# Reshaping a minibinder for a DUF1273 protein

The target is a DUF1273 domain-containing protein from Anaerotignum, and the sequence here may cover just one domain.

Target sequence: MGRKCFFIGHRDAPFEIYDDLCDVIEQHISKFGVTEFYVGNHGSFDFMAGRAVGVFKKKYANISLYLCLAYYPKKKLELPAYFDGSYLPEGQEMVPYRVAIPRLNRYMIAHSDFVIAYVKNITGGAYVSLEYAEKLQKQGKLHVWKLI

Its binding site combines helices and loops. One helix carries F15, Y18 and the acidic E16, D19 and D23, while another carries S44, F47, M48 and R51. Loops around D12, N41 and P80 border them.

The starting minibinder has 70 residues: QLSVRVYPFLIELLPDGRVRVTTAGDDGGRRFTYPLDDEDFIRRLRRIAEDDPAARAFYEEVARERRRRQ

In silico complex, binder last:
């Protein structure tokens, strides 16, 4: 069974982290056996992570990349070709709109083997998600890799 | 003005010799600007150029501009 990785990061993550993000993703593929990547659709960190996995799908066999959905899309999704599809967690369709994204993030963190995170602020949704991921890491349930 | 689109990036060589990177997003604050002598930026741009033919052509234009301004 392959391992699963989720991403947590700022909506305004800067271009300069892209190189390090690529290196960390490749380590998760080649050294940690990750085969399934799950990314949100909520800003520059997510978009950079998706592109980076897409590049490595050309180099490594059996890599999958899914866009995580907080709710049913109102329109047909236009995904970059490197996505294998979208993923709506079971039960997520019943979550109220205002909390859909936080609930998605908690679900994905709880169902992943790895989290790659870029969080520089001690407030906001990315920080809340990172706190939850680190709690589960202390319980031995997943590994968190923090980008500097 | 010379530019290239490599989703999620729009990369522009500005007349004053800086490079502007715009990353796609909803909240508008994802534009960053780098001088041509920023070697870390140039290395990162080269990584993108390795993966995309249009980005490679843009990288070569950036390299020419760096030499012109030396």
């Amino acid at each position: 069974m392959g391992r699963k990785c989720f991403f947590i990061g700022h909506r305004d993550a800067p271009f300069e982290i892209y190189d390090d993000l690529c290196d960390v993703i490749e380590q998760h593929i080649s050294k940690f056996g990750v085969t399934e990547f799950y990314v949100g659709n909520h800003g520059s960190f997510d978009f950079m992570a998706g592109r980076a996995v897409g590049v490595f799908k050309k180099k490594y066999a059996n890599i999958s990349l899914y866009l995580c959905l907080a709710y049913y899309p109102k329109k047909k999704l236009e995904l970059p070709a490197y996505f294998d599809g979208s993923y709506l967690p079971e039960g997520q369709e019943m979550v109220p709109y205002r909390v859909a994204i936080p609930r998605l993030n908690r679900y994905m963190i709880a169902h992943s083997d790895f989290v790659i995170a870029y969080v520089k602020n001690i407030t906001g949704g990315a920080y809340v998600s990172l706190e939850y991921a680190e709690k589960l890491q202390k319980q031995g349930k997943l590994h968190v890799w923090k980008l500097i | 003005q010379l530019s290239v689109r490599v989703y999620p990036f729009l990369i522009e060589l500005l007349p004053d010799g800086r490079v502007r990177v715009t990353t796609a997003g909803d909240d508008g604050g994802r534009r960053f600007t780098y001088p041509l002598d920023d070697e870390d930026f140039i290395r990162r741009l080269r990584r993108i150029a390795e993966d995309d033919p249009a980005a490679r052509a843009f990288y070569e234009e950036v390299a020419r501009e760096r030499r012109r301004r030396q």

All structures and binding effects here come from a computer model and its interface score, with nothing measured. Each candidate is built on, and compared with, the reference: the best design so far. Mutations always refer to the binder.

## 1. What does V6→L + Y7→K + D51→T do?

Binder V6 rests on target R51, Y7 makes a backbone hydrogen bond to R51 and touches target P80, and D51 meets target V55.

Result: The candidate is far inferior by the score, with no reliable pose. A lysine near target R51 could be repelled, but the three effects can't be separated.

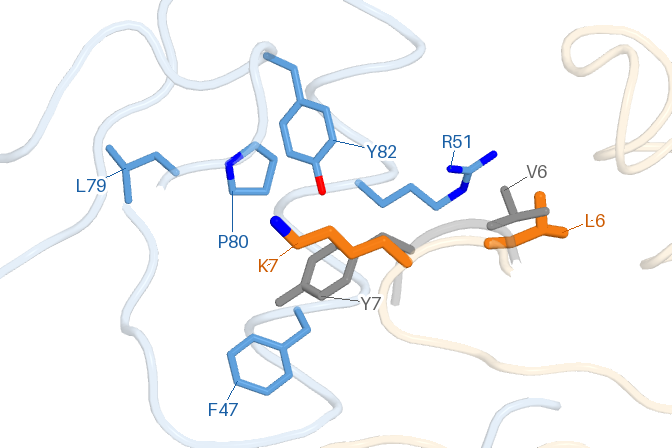
Y7→K and V6→L near target R51 and P80, with old side chains gray, new ones orange and target residues blue. The close-ups each come from a single predicted structure, whose polar contacts are dashed; the discussion ignores those that don't recur across predictions.

## 2. How does T23→Y + G25→M + F32→K + R44→Y fare?

Binder T23 touches target S44, G25 grazes F47, and F32 lies on P14. Binder R44 contacts target F15, E16 and D19.

Result: Predicted binding is much weaker, and the model cannot place the binder confidently. Bulky replacements at 23 and 25 may crowd the interface.

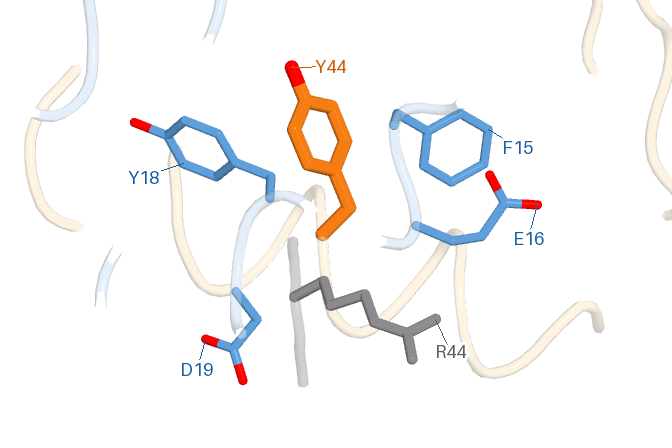
R44→Y beside target F15, E16 and D19.

## 3. What happens with P8→F?

Binder P8, in a loop, nestles against target F47, M48 and R51.

Result: This is a far poorer predicted binder, with no dependable pose. Proline is compact and restricts the backbone, so phenylalanine probably suits neither the space nor the loop's shape.

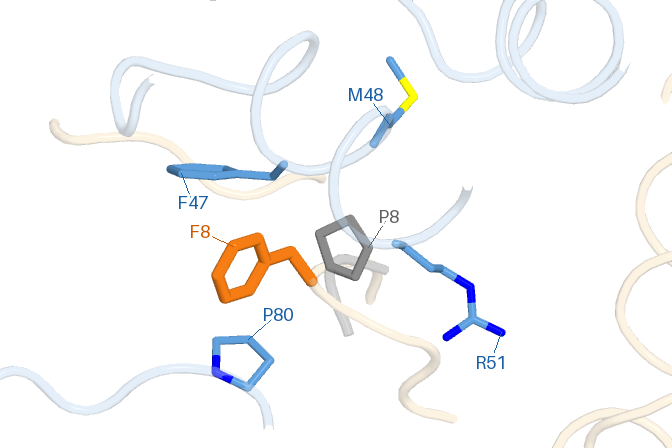
P8→F among target F47, M48 and R51.

## 4. What about V6→L + P8→G + F41→K + D51→S?

Binder V6 and P8 both touch target R51, while helix residues F41 and D51 meet target F15 and V55, respectively.

Result: By the score it is far inferior, and its placement is uncertain. Glycine could loosen the loop that proline stiffens, though the other mutations may share the blame.

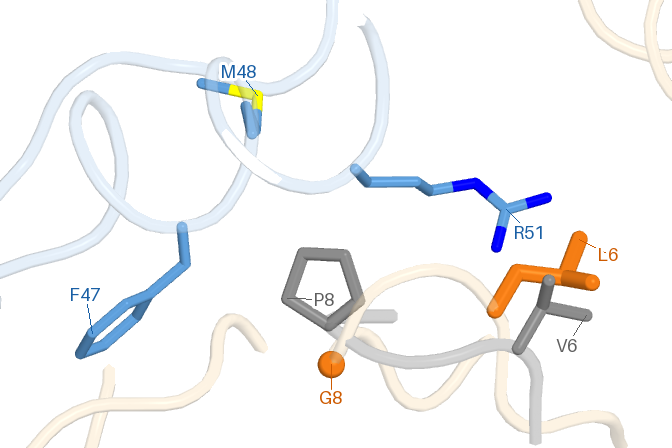
P8→G and V6→L near target F47, M48 and R51.

## 5. How does Y7→Q compare?

Binder Y7 offers a backbone hydrogen bond to target R51 and a ring against target P80.

Result: The candidate is predicted to bind more weakly. Glutamine keeps the hydrogen bond but loses P80, suggesting that the ring's packing matters in its own right.

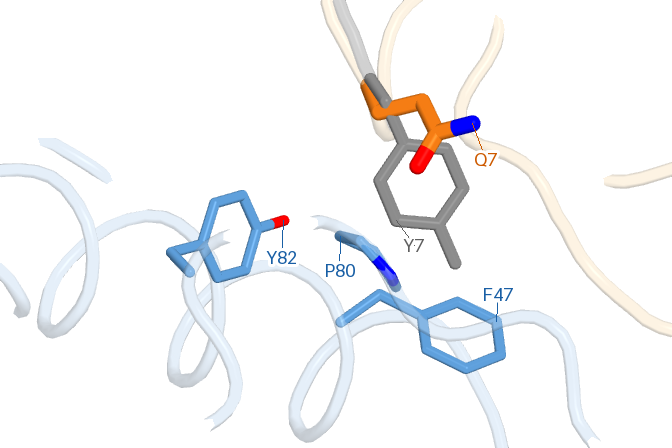
Y7→Q near target F47, P80 and Y82.

## 6. What comes of A24→G + F41→Y + R44→Y?

Binder A24 sits on target F47. Binder F41 and R44 share target F15, and R44 also hydrogen-bonds to the backbone of E16.

Result: The score ranks it far below the reference, and no convincing pose emerges. Removing a positive charge beside target E16 and D19 is one possible cause.

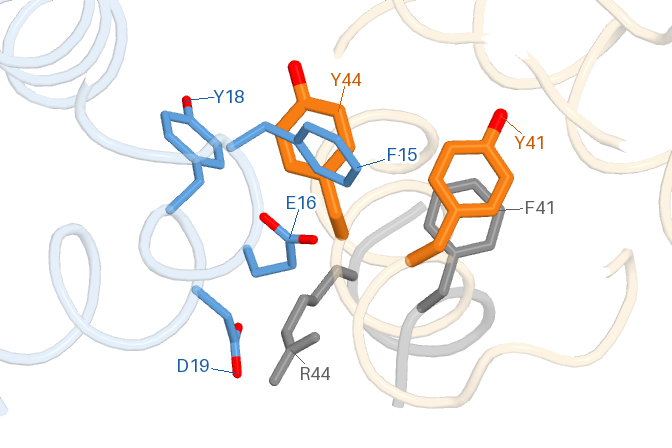
R44→Y and F41→Y around target F15, E16 and D19.

## 7. What does R43→H + R44→H + D51→V do?

Binder R43 forms a salt bridge with target D19, R44 lies along E16 and D19, and D51 touches V55.

Result: Binding is predicted to be much weaker, with the pose unresolved. Histidine is shorter than arginine and mostly neutral, so it may serve this acidic patch poorly.

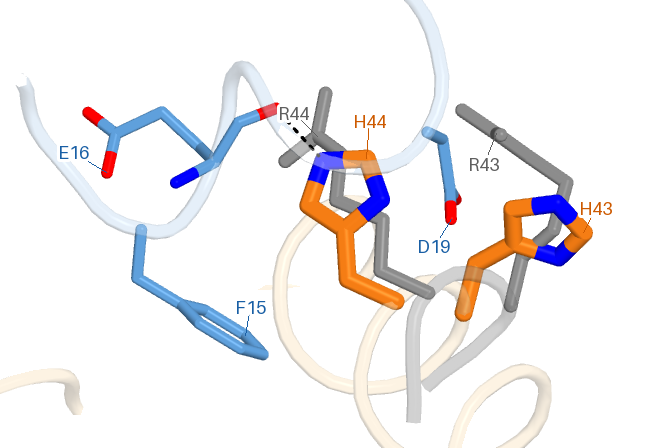
R44→H and R43→H facing target F15, E16 and D19.

## 8. What happens with F41→D?

Binder F41 rests its ring against target F15.

Result: The candidate is superior by the score and becomes the reference. D41 makes no lasting target contact, but binder L45 now packs against F15, while binder R43 and R44 let go of target D19. Removing the ring may let the helix settle differently, though the contacts don't fully explain the gain.

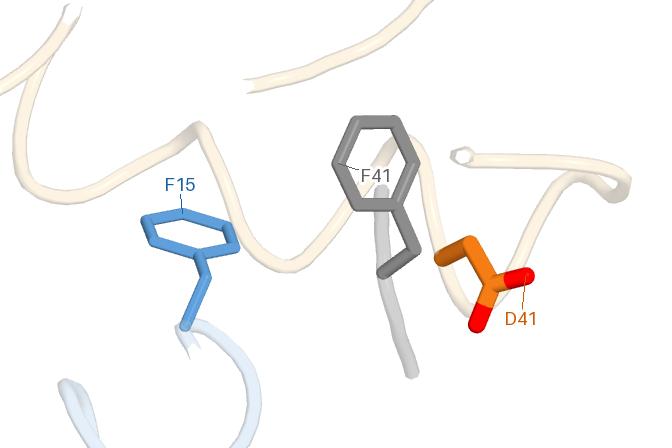
F41→D next to target F15.

## 9. What about Y7→P?

Binder Y7 still links target R51 and P80.

Result: This one is a poorer predicted binder. The backbone bond to R51 survives, but the P80 contact disappears and binder P8 leaves target M48. As with glutamine, the missing aromatic ring is a likely reason.

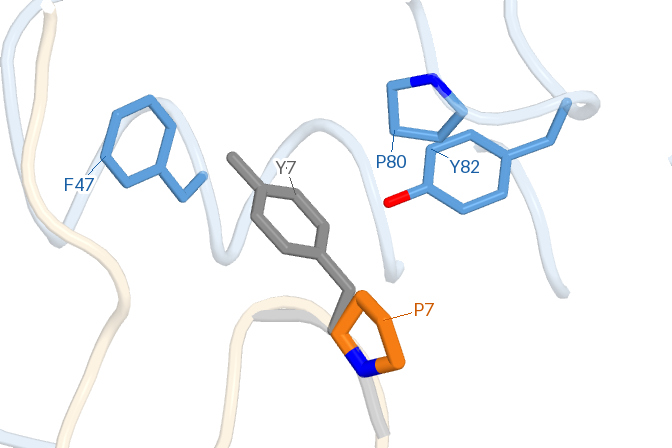
Y7→P near target F47, P80 and Y82.

## 10. How does A24→L + D26→Y + F32→Y + D40→A fare?

Binder A24 touches target F47, and D26 pairs with R11 and contacts H42. Binder F32 now lies on target R11 and D12, while D40 has no regular partner.

Result: The candidate is predicted to bind more tightly, and all four mutations carry forward. Binder Y26 reaches target N41 and a hydrophobic pocket of F47, L67, L79, P80 and F83. Binder Y32 meets target D12 and S44, R30 gains hydrogen bonds to N41, and L24 only brushes F47. Filling the pocket plausibly outweighs the lost salt bridge and a few lost packing contacts, but no mutation is tested alone.

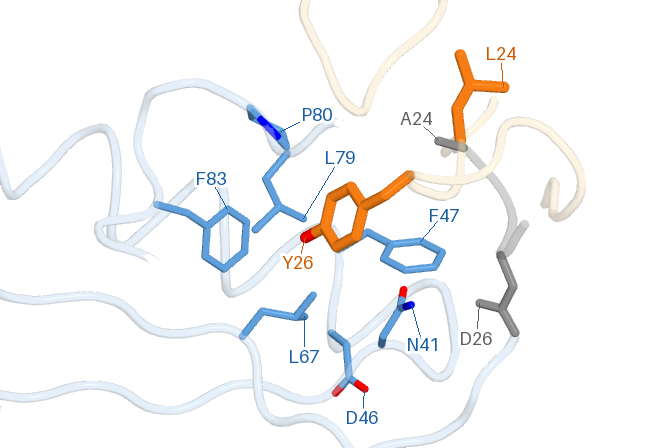
D26→Y and A24→L with target F47, L67, L79, P80 and F83.

## 11. What comes of F9→K + R44→Q + D52→K?

Binder F9 sits among target F15, Y18, M48 and R51. Binder R44 holds target E16, and D52 skims R51.

Result: It is far inferior by the score and lacks a trustworthy pose. Lysine at 9 would put a charge in a largely hydrophobic site beside an arginine, making it a strong suspect.

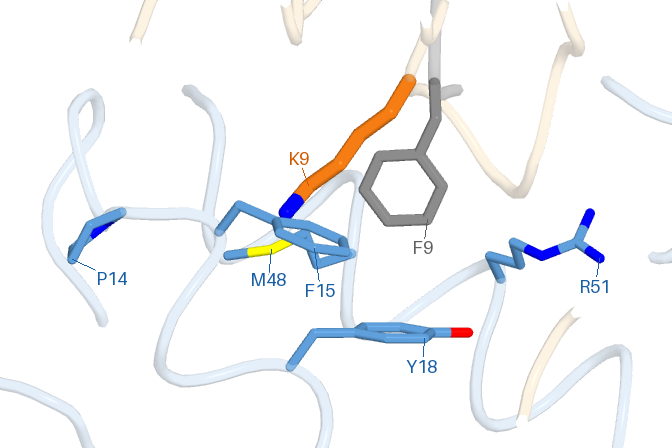
F9→K among target F15, Y18, M48 and R51.

## 12. What does V6→T + Y32→F + R47→Y + I48→F do?

Binder V6 grazes target R51, and Y32 touches D12 and S44. Binder R47 forms salt bridges with target D19 and D23, while I48 packs against F15 and Y18.

Result: Predicted binding weakens sharply. The pose shifts, taking binder Y47 and F48 toward target R51. The salt bridges vanish, as do binder Y7's bond to R51 and F9's contact with Y18. Lost charge pairing and added bulk may together displace the helix.

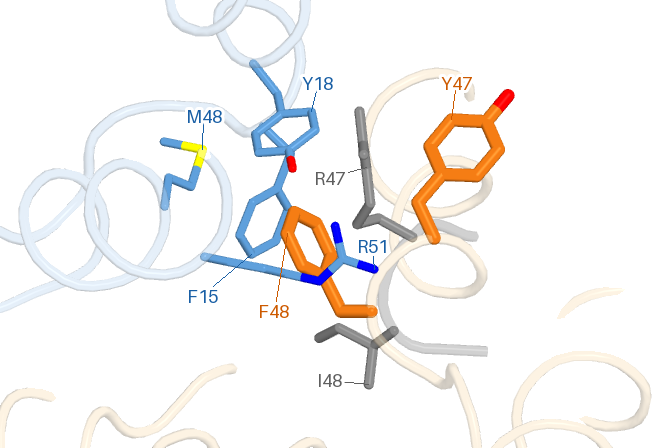
R47→Y and I48→F with target F15, Y18, M48 and R51.

## 13. How does Y7→L + Y26→F + Y34→A + L36→V compare?

Binder Y7 contacts target R51 and P80, and Y26 fills the pocket by F83. Binder Y34 covers target P14 and F15, and L36 just reaches F15.

Result: The candidate is a much poorer predicted binder. Binder F26 stays in the pocket, but L7 loses the hydrogen bond and P80, A34 makes only glancing contacts, and V36 has no steady one. Losing the rings at 7 and 34 probably costs considerable packing.

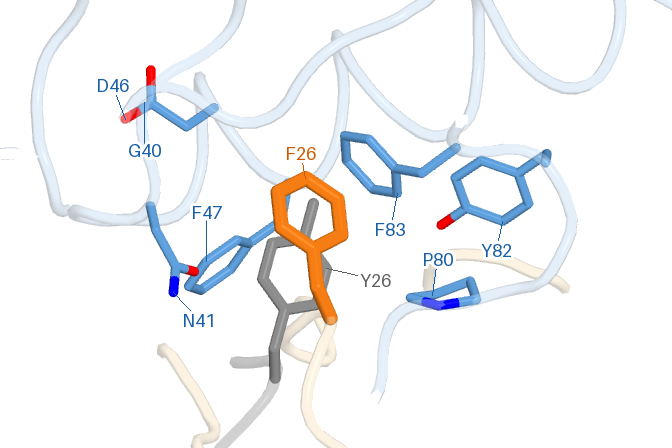
Y26→F near target N41, F47, P80 and F83.

## 14. What happens with D27→Q?

Binder D27, next to Y26 in the loop, has no consistent target contact.

Result: The score places this candidate far below the reference. Q27 finds no partner either, and binder Y26 loses target F47, L79 and P80. Aspartate may shape the loop so that its neighbor fits the pocket.

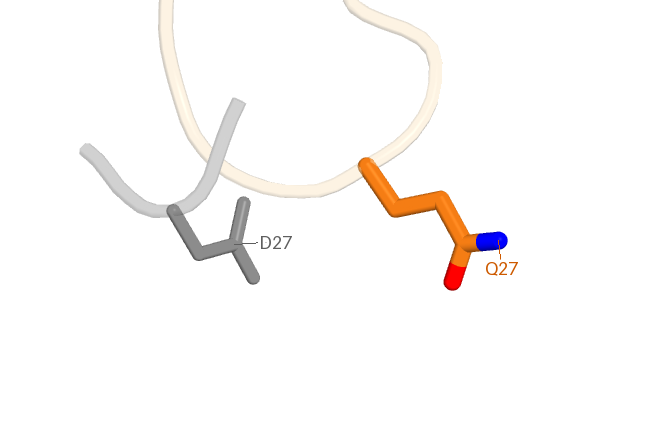
D27→Q, with no target residue close enough to draw.

## 15. What about L2→R + T23→V + R67→A?

Binder T23 now hydrogen-bonds to target S44. Binder L2 and R67 make no sustained contact.

Result: This is a better predicted binder, and it becomes the reference with all three mutations. Binder V23 packs against target S44, F47 and M48, while binder Y34 takes over hydrogen bonding to S44. Valine, threonine's nonpolar look-alike, plausibly suits this greasy spot, although the two noncontacting mutations could also contribute.

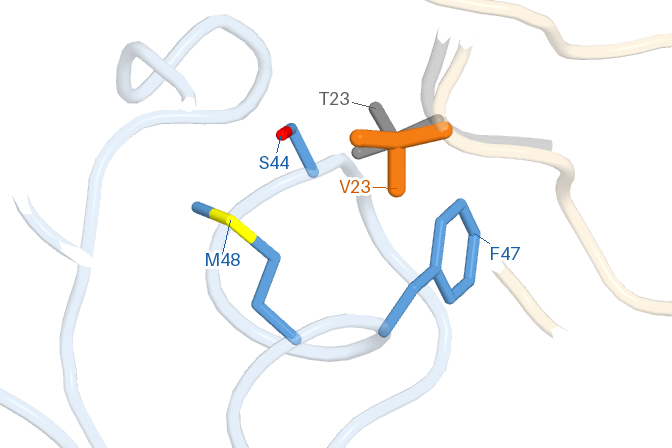
T23→V against target S44, F47 and M48.

## 16. How does D27→E fare?

In this reference, binder D27 lightly touches target K75 and L77.

Result: The candidate is predicted to bind far more weakly. E27 has no stable contact, binder Y26 loses target L67, L79 and F83, and binder R30 nears the like-charged target R11. Glutamate keeps the charge, so aspartate's shorter length probably matters to the loop.

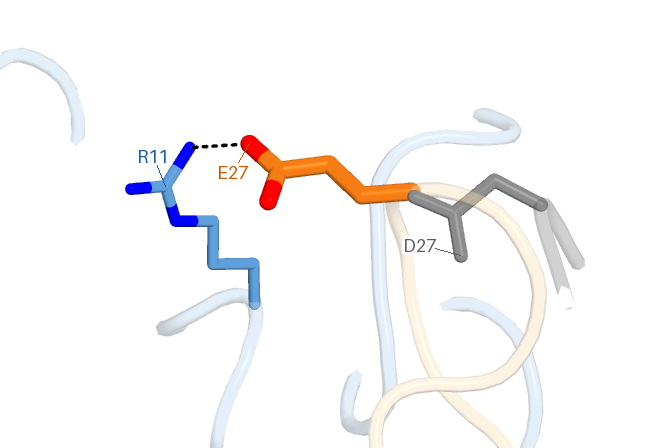
D27→E with target R11.

## 17. What comes of V23→Y + L24→G + G25→S + R30→Q?

Binder V23 packs against target S44, F47 and M48, L24 and G25 brush F47, and R30 hydrogen-bonds to N41.

Result: It is far inferior by the score, with no credible pose. Tyrosine may be too large for position 23, though both candidates carrying it have other mutations.

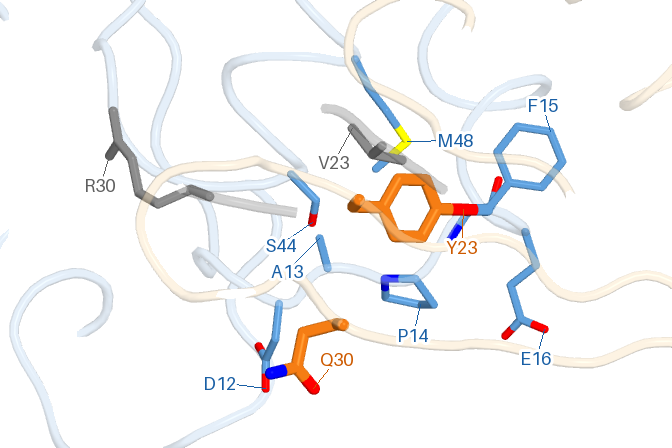
V23→Y and R30→Q near target D12, F15, S44 and M48.

## 18. What does P8→D + Y26→F + E50→R do?

Binder P8 touches target F47 and R51, Y26 occupies the pocket, and E50 has no steady partner.

Result: Predicted binding is much weaker, and the model settles on no pose. Proline's loss is the likeliest cause, since replacing it alone also upset the pose.

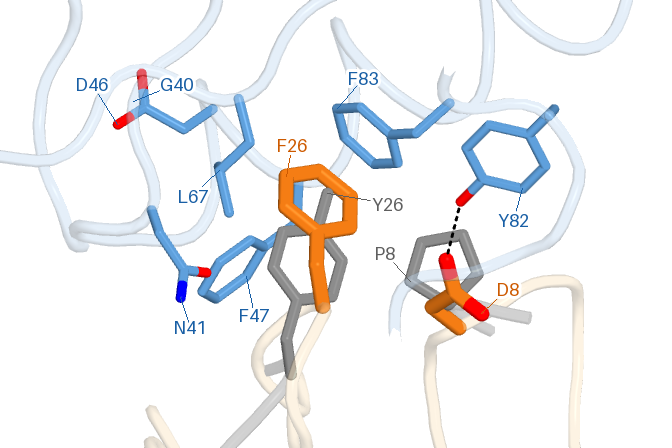
Y26→F and P8→D near target F47, L67 and F83.

## What this target wants

Candidate 15 is the best design overall, far superior to the start by the score and with a confidently predicted interface. It carries L2→R + T23→V + A24→L + D26→Y + F32→Y + D40→A + F41→D + R67→A.

Final sequence: QRSVRVYPFLIELLPDGRVRVTVLGYDGGRRYTYPLDDEADIRRLRRIAEDDPAARAFYEEVARERARRQ

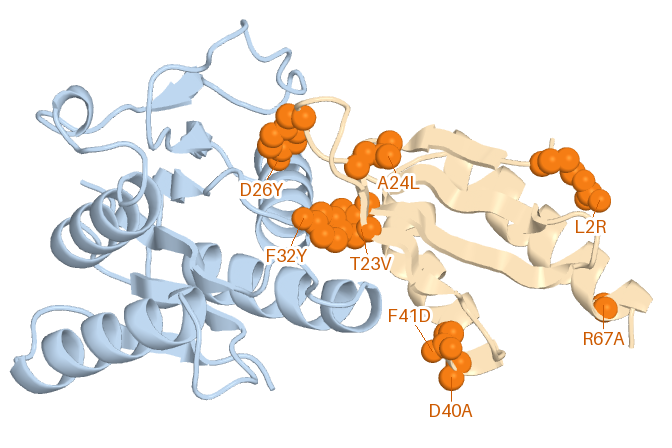
The final complex, with the target pale blue, the binder pale orange and side chains that differ from the start as orange spheres.

The predictions favor a hydrophobic center. Binder F9, V21, L45 and I48 gather around target F15, while compact P8 and V23 meet target F47. Tyrosines extend this surface: binder Y7 against target P80, Y26 in the pocket by L67 and F83, and Y32 and Y34 near D12 and S44. At the edges, binder R47 pairs with target D19 and D23, R44 rests on E16, and R30 hydrogen-bonds to N41.

The clearest predicted lessons come from single mutations: keep binder Y7, P8 and D27, and prefer aspartate to phenylalanine at 41. Combined mutations argue more tentatively against a charge at 9, bulky rings at 23, 47 or 48, and trimming Y34. Above all, the predictions favor leaving the loop around binder Y26 intact, even where it hardly touches the target.